The target is a (2Fe-2S) ferredoxin domain-containing protein from unclassified Cyanobacteriota.

Target sequence: MGCSNKIIVCTRGKSCKKKDSPKVFKRLKKLIEESELENVFKVSSSDCFGLCKHGPVVRLKPDGLSYGGVNKDDCGEILSRHAKRRKPIKRLLLKKAR

Starting minibinder sequence: SSKSKEKQAKFQRMMDLAAEAYDKAEAKGDKDAVAIFDAFMDNPFSPENRKEFARAGKEIMGEKEAEEVLKAVEELASNPKIVDFFERFR

None of these binders was made or assayed; all structures and binding effects are computed predictions.

## Variant 1

The swaps F89Y/R90Q alter the binder's tail. F89 rests against target L31 and G76 and forms backbone hydrogen bonds with target S80 and K84, which R90 only grazes. Predicted binding is essentially unchanged, and the starting design remains the parent sequence. Y89 trades target L31 for S80 as a packing partner but keeps the backbone bonds, which may explain the tolerance.

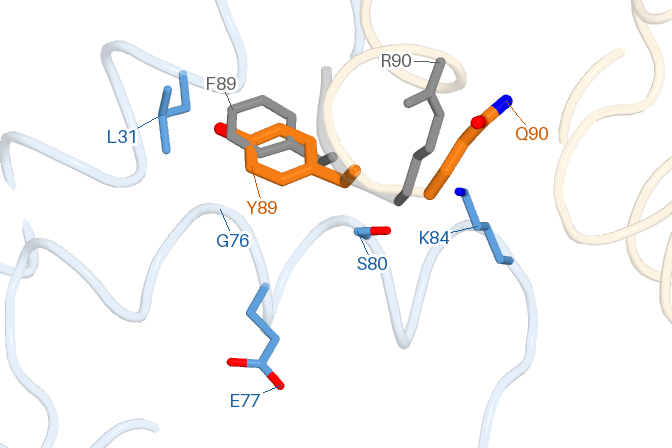
F89Y/R90Q near target L31, G76, S80 and K84, with old side chains gray, new ones orange and target residues blue. The close-ups each come from a single predicted structure, whose polar contacts are dashed; the text follows the consensus of the predictions, so the two can differ.

## Variant 2

M41R/D84K/F89Y combines the same tyrosine with swaps at binder M41, which brushes target K84 and R86 from helix 2, and binder D84, which has no lasting target contact. The variant ranks about level with the parent and is not kept. R41 hydrogen-bonds to the backbone of target R85 but sits near the positive target R86, so attraction and repulsion may cancel.

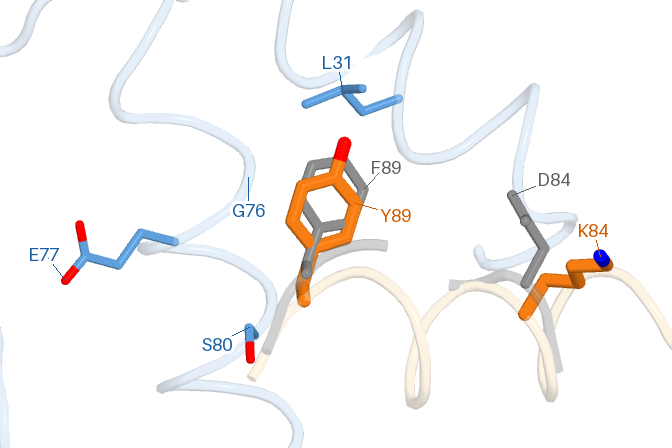
F89Y and D84K, with target L31, G76, E77 and S80.

## Variant 3

In D42S/I82V, the binder's helix 2 gives up an aspartate that forms salt bridges with target K84 and R86; I82 only skims target S35. Predicted binding is reduced. S42 keeps a backbone hydrogen bond with target K84 but loses the salt bridges. Serine is probably too short to engage these basic side chains, though V82 may share the blame.

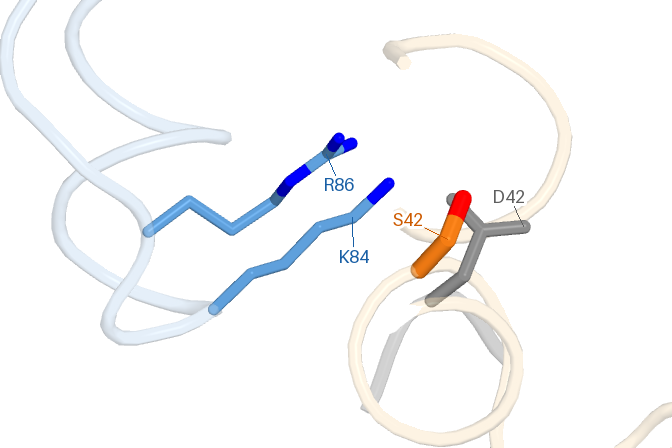
D42S beside target K84 and R86.

## Variant 4

Q12M/M41R/D42N revisits both helix 2 positions and adds binder Q12, which lies against target V40 in helix 1 and has a backbone hydrogen bond with target R85. No real change in binding is predicted, so the parent stays. M12 reaches target C3, N5 and V40, while N42 hydrogen-bonds to target K84 and R86. A neutral side chain at 42 seems adequate if it still reaches these partners.

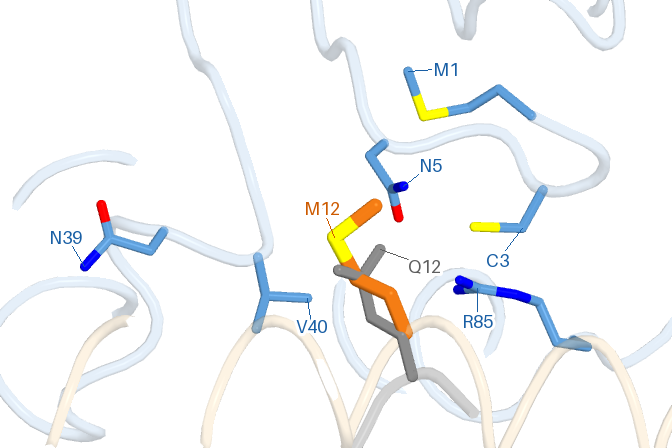
Q12M among target C3, N5, V40 and R85.

## Variant 5

M41R/N79R/F89Y joins two familiar swaps to one at binder N79, a loop residue hydrogen-bonded to target E36. This variant is predicted to bind more tightly and becomes the parent sequence.

R79 takes over from binder K81 in a salt bridge with target E36, which also gains a hydrogen bond from binder S4 and packing from I82. Because M41R and F89Y made no difference in variant 2, N79R is the likeliest contributor, although it is not tested alone.

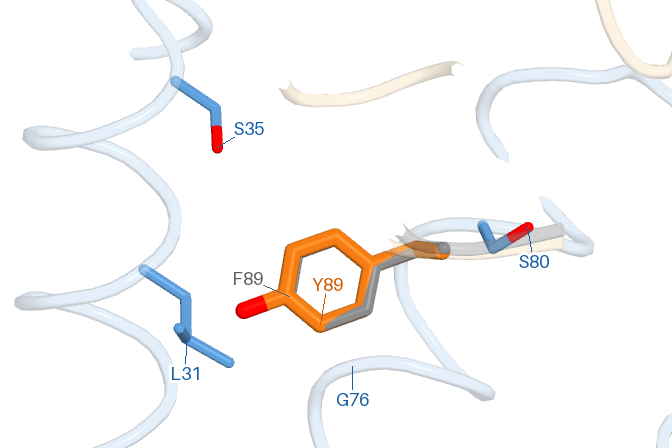
F89Y with target L31, S35, G76 and S80.

## Variant 6

F11Y/R79F replaces the new arginine along with binder F11, which nestles against target L37, V40 and A83. The variant ranks worse. F79 finds no stable partner, and target E36 loses both its salt bridge and its bond from binder S4. Y11 hydrogen-bonds to the backbone of target A83 but leaves L37. Either the lost charge pair or a hydroxyl in a nonpolar patch could be responsible.

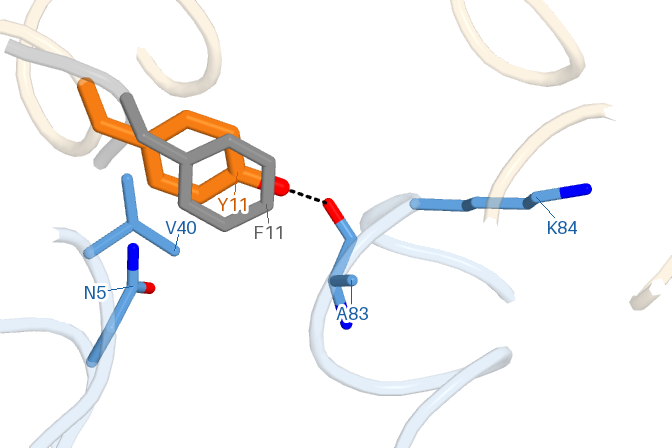
F11Y near target V40, A83 and K84, with the old binder superimposed on the new pose.

## Variant 7

Q12V/R41E/D42Y changes the binder residues that meet target V40, the R85 backbone, and the K84/R86 pair, respectively. Predicted binding is sharply reduced. The model cannot place the binder reliably, so there are no new contacts to read. One plausible cause is that a bulky tyrosine cannot serve target K84 and R86 as compact aspartate or asparagine can.

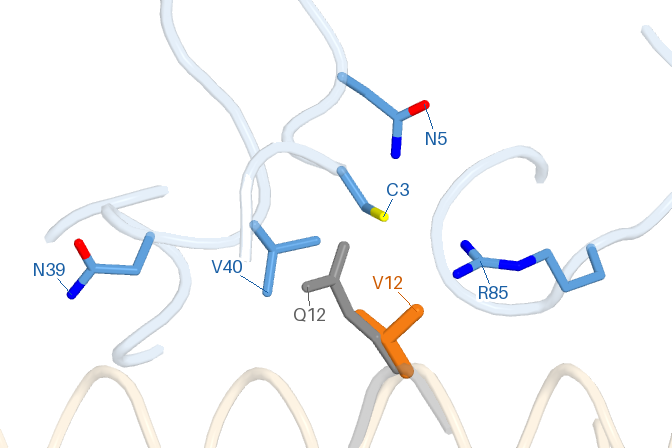
Q12V overlaid on the parent's pose, near target N5, V40 and R85.

## Variant 8

F11E/D38E/F85E puts glutamate at three binder sites. F11 contacts target L37, V40 and A83; D38 pairs with target R86; and F85, in helix 5, sits among target S35, L37, L79, S80 and A83. The result is expected to be a much weaker binder, and no trustworthy complex emerges. Burying carboxylates against nonpolar residues strips away their water without compensation, making the two phenylalanine swaps the main suspects.

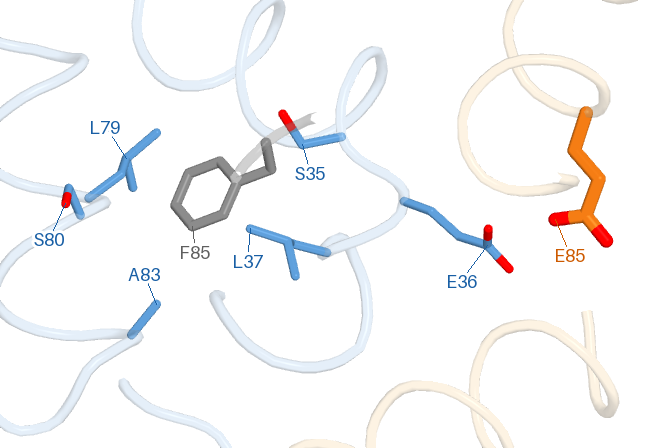
F85E overlaid on the parent's pose, among target S35, L37, L79 and A83.

## Variant 9

With Q12M/F86L, the binder changes at Q12, lying on target V40, and F86, lying on target K84. Predicted binding is improved, and both swaps enter the parent sequence.

M12 touches target V40 and R85, while L86 keeps its packing and restores a backbone hydrogen bond with target K84. Flexible methionine may suit valine and the nonpolar stem of arginine. However, Q12M brought no net gain in variant 4, so the benefit may come from L86 or the combination.

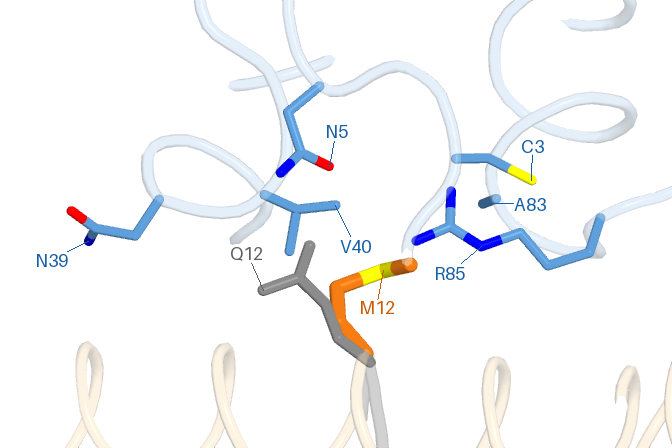
Q12M with target V40, A83 and R85.

## Variant 10

Next comes F11L/D42N/S78Q. Binder F11 now leans on target L37 and A83, D42 forms salt bridges with target K84 and R86, and S78 has no regular partner. The set is predicted to boost binding and is carried forward as the parent sequence.

N42 keeps the backbone bond with target K84 and hydrogen-bonds to target R86, while L11 only brushes target L37 and V40. The close approach of like charges between binder R41 and target R86 disappears, which may help, but the contacts do not clearly explain the gain.

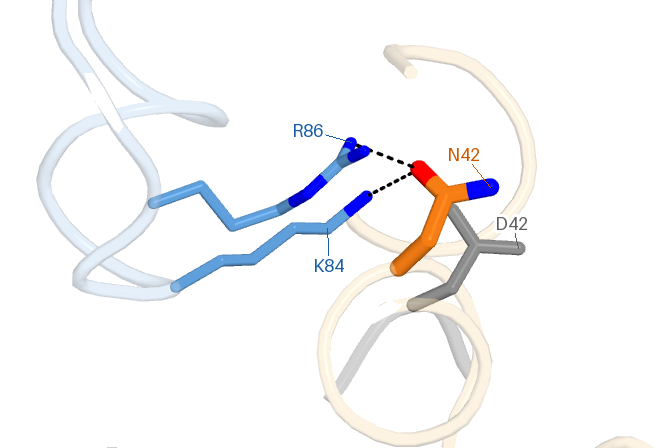
D42N beside target K84 and R86.

## Variant 11

L11Q/A19V/E26Q falls entirely in the binder's helix 1. L11 lightly touches target L37 and V40, A19 grazes target R85, and E26 has no persistent contact. The variant ranks far worse. Although V19 settles against target R85, binder S4 and Q8 lose hydrogen bonds to target E36, and K5 leaves target N39. A polar residue at 11 may unseat the start of the helix.

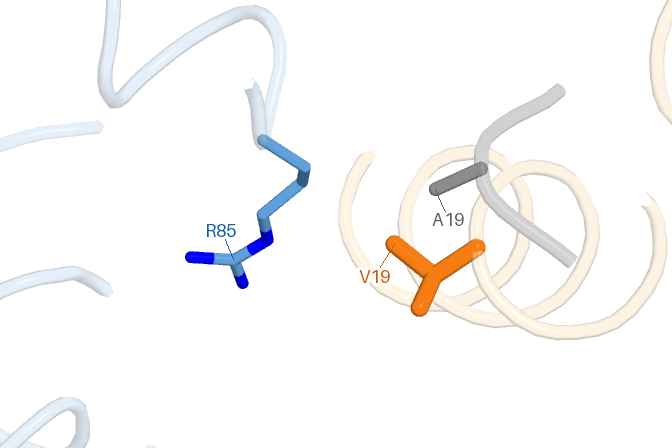
A19V next to target R85.

## Variant 12

D16Y/D38Q exchanges two binder aspartates, paired with target R85 and R86 respectively. The swaps are predicted to diminish binding. Y16 lies against target R85, and Q38 holds on to nothing consistently. Packing apparently does not repay the loss of both salt bridges, though their separate values are unknown.

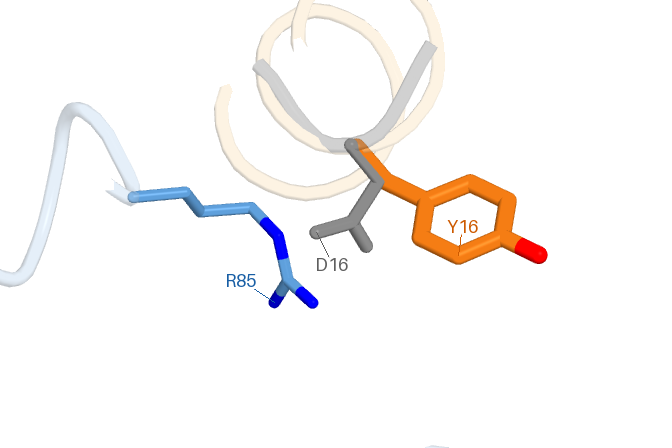
D16Y next to target R85.

## Variant 13

K81H/I82M/F85L remodels the binder's helix 5, where K81 meets target S35, I82 meets target E36, and F85 covers target S35, L37, L79 and S80. Predicted binding falls steeply, leaving no dependable bound arrangement. Leucine is hydrophobic but may be too small to replace the ring; the other two swaps could also matter.

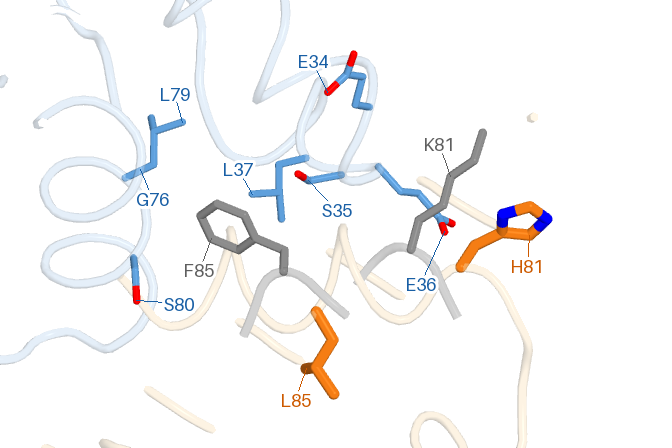
F85L and K81H overlaid on the parent's pose, near target S35, L37, L79 and S80.

## Variant 14

K5A/K81Y/F85L repeats the leucine, tries tyrosine at binder position 81, and trims binder K5, which rests on target N39. This variant is predicted to bind much more weakly, again with no reliable placement. The shared F85L strengthens the case for a ring at 85, but both variants also remove K81, so the effects cannot be separated.

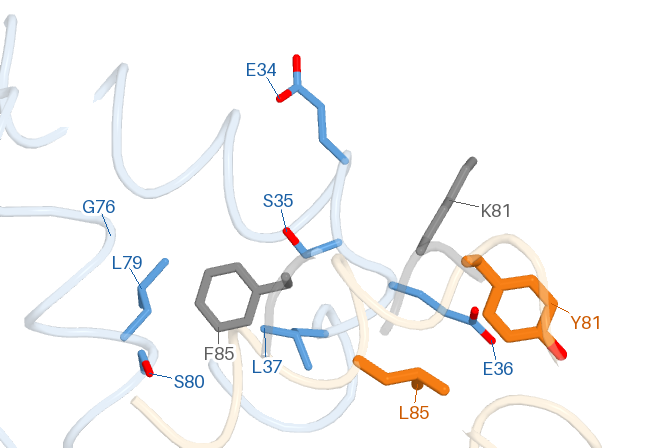
F85L and K81Y overlaid on the parent's pose, near target S35, L37, L79 and S80.

## Variant 15

In E26R/R79Q/R90Y, binder E26 has no fixed partner, R79 pairs with target E36, and R90 loosely skims the target around S80 and K84. Predicted binding is reduced. Y90 stays loose and Q79 disengages. Binder K81 resumes its salt bridge with target E36, but S4 and I82 lose hold of that residue. Together with variant 6, this suggests that R79 organizes the contacts there.

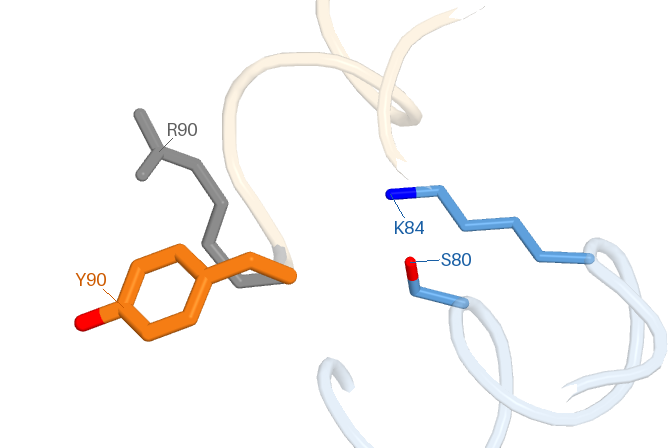
R90Y near target S80 and K84.

## Variant 16

Q8N/M15E/D38Q includes binder Q8, which hydrogen-bonds to the target backbone at E36, E38, N39 and V40. M15 lies against target K84, and D38 pairs with target R86. A much weaker binder is expected. Of those backbone bonds, N8 retains only the one to target E36, probably because asparagine is a methylene shorter. E15 touches target K84 without a salt bridge and Q38 loses its charge pair, so the cost may be shared.

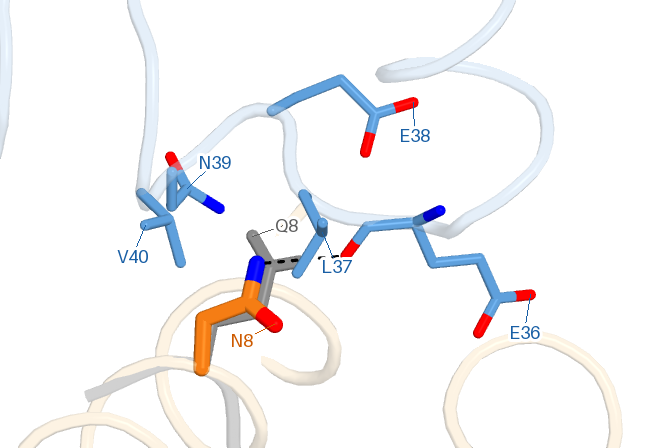
Q8N along target E36, L37, E38, N39 and V40.

## Variant 17

R41L/K51E/R90Q replaces binder R41, which bonds to the backbone of target R85 and leans on target R86. K51 and R90 make little or no target contact. The variant ranks worse. L41 still lies against target R86, but its side chain cannot donate a hydrogen bond, a plausible source of the loss.

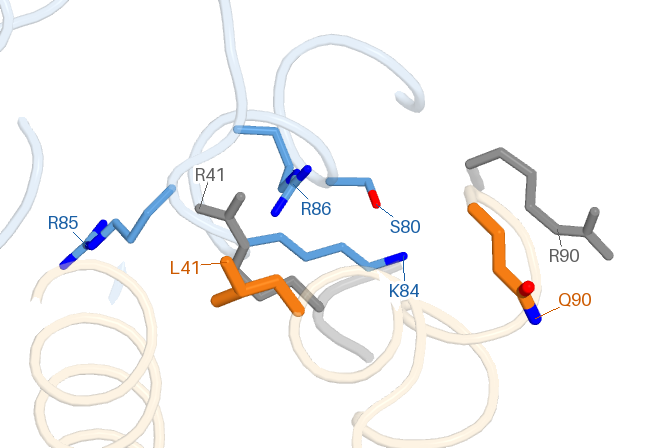
R41L and R90Q with target S80, K84, R85 and R86.

## Variant 18

R41L/E63A/E75D pairs the same leucine with two swaps in the binder's helix 4, at positions lacking stable target contacts. Predicted binding is again reduced, and the bond to target R85 is again missing. The repeat points toward R41L. Since M41R gave no net gain in variants 2 and 4, arginine's value may depend on its neighbors, or leucine may simply fit poorly.

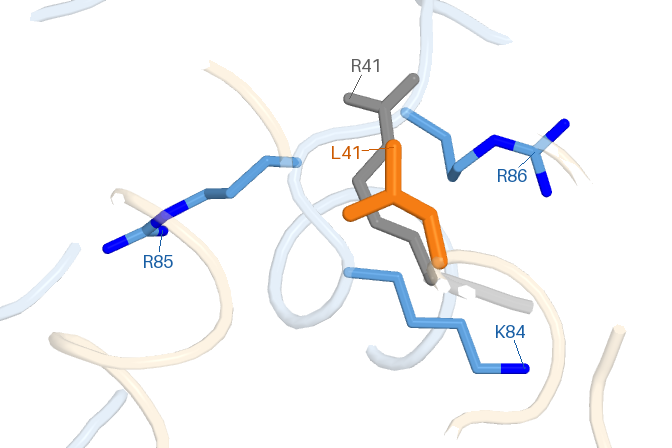
R41L beside target K84, R85 and R86.

## Variant 19

S4I/L11V/D38Q alters binder S4, hydrogen-bonded to target E36; L11, grazing target L37 and V40; and D38, paired with target R86. These swaps are predicted to diminish binding greatly. I4 merely rests on target E36, V11 and Q38 lose contact, and binder Q8 gives up part of its grip on the target loop. As in variant 11, helix 1 may be less well seated.

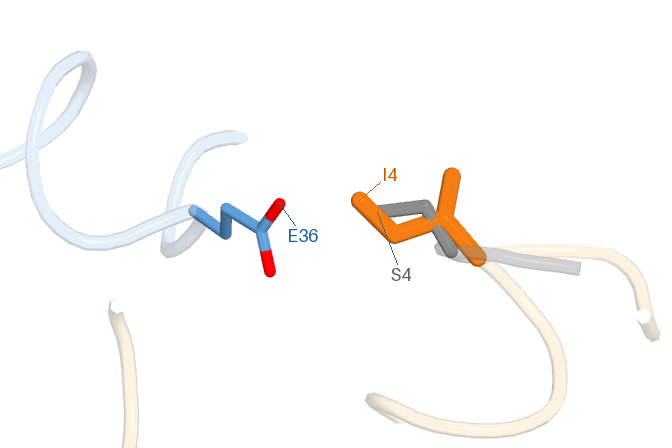
S4I next to target E36.

## The resulting design

The best design is variant 10, which ranks far better than the start and has a confidently predicted interface. It carries F11L/Q12M/M41R/D42N/S78Q/N79R/F86L/F89Y, accumulated in variants 5, 9 and 10.

Final sequence: SSKSKEKQAKLMRMMDLAAEAYDKAEAKGDKDAVAIFDAFRNNPFSPENRKEFARAGKEIMGEKEAEEVLKAVEELAQRPKIVDFLERYR

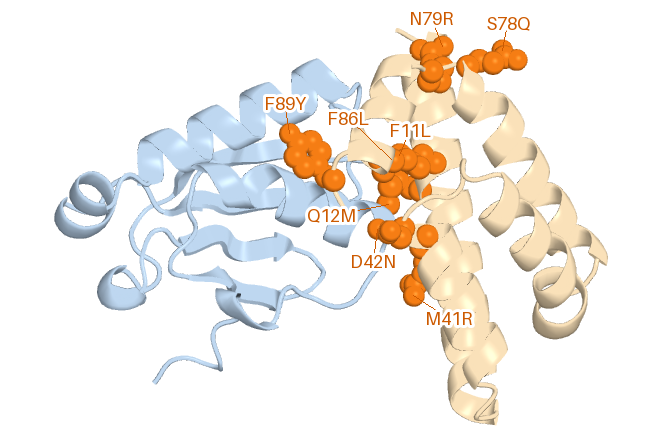
The whole final complex, with the target pale blue, the binder pale orange and side chains that differ from the start as orange spheres.

## What this target wants

Every variant combines swaps, so preferences at single positions are inferences. Along the target loop from E36 to V40, the predictions favor glutamine at binder position 8 to reach the backbone, and arginine at 79, supported by serine at 4, to hold target E36.

Against the nonpolar surface around target L37, V40, L79 and A83, they favor phenylalanine at binder position 85, leucine or phenylalanine at 11, and methionine at 12.

For the basic stretch of target K84, R85 and R86, they favor aspartates at binder positions 16 and 38, asparagine or aspartate at 42, arginine over leucine at 41, and nonpolar M15 and L86 alongside the lysine. Binder position 89 accepts either phenylalanine or tyrosine.

The predictions argue against polar or charged residues at binder positions 11 and 85, valine at 11, shorter side chains at 8 or 85, serine or tyrosine at 42, and removal of the charges at 16, 38 and 79.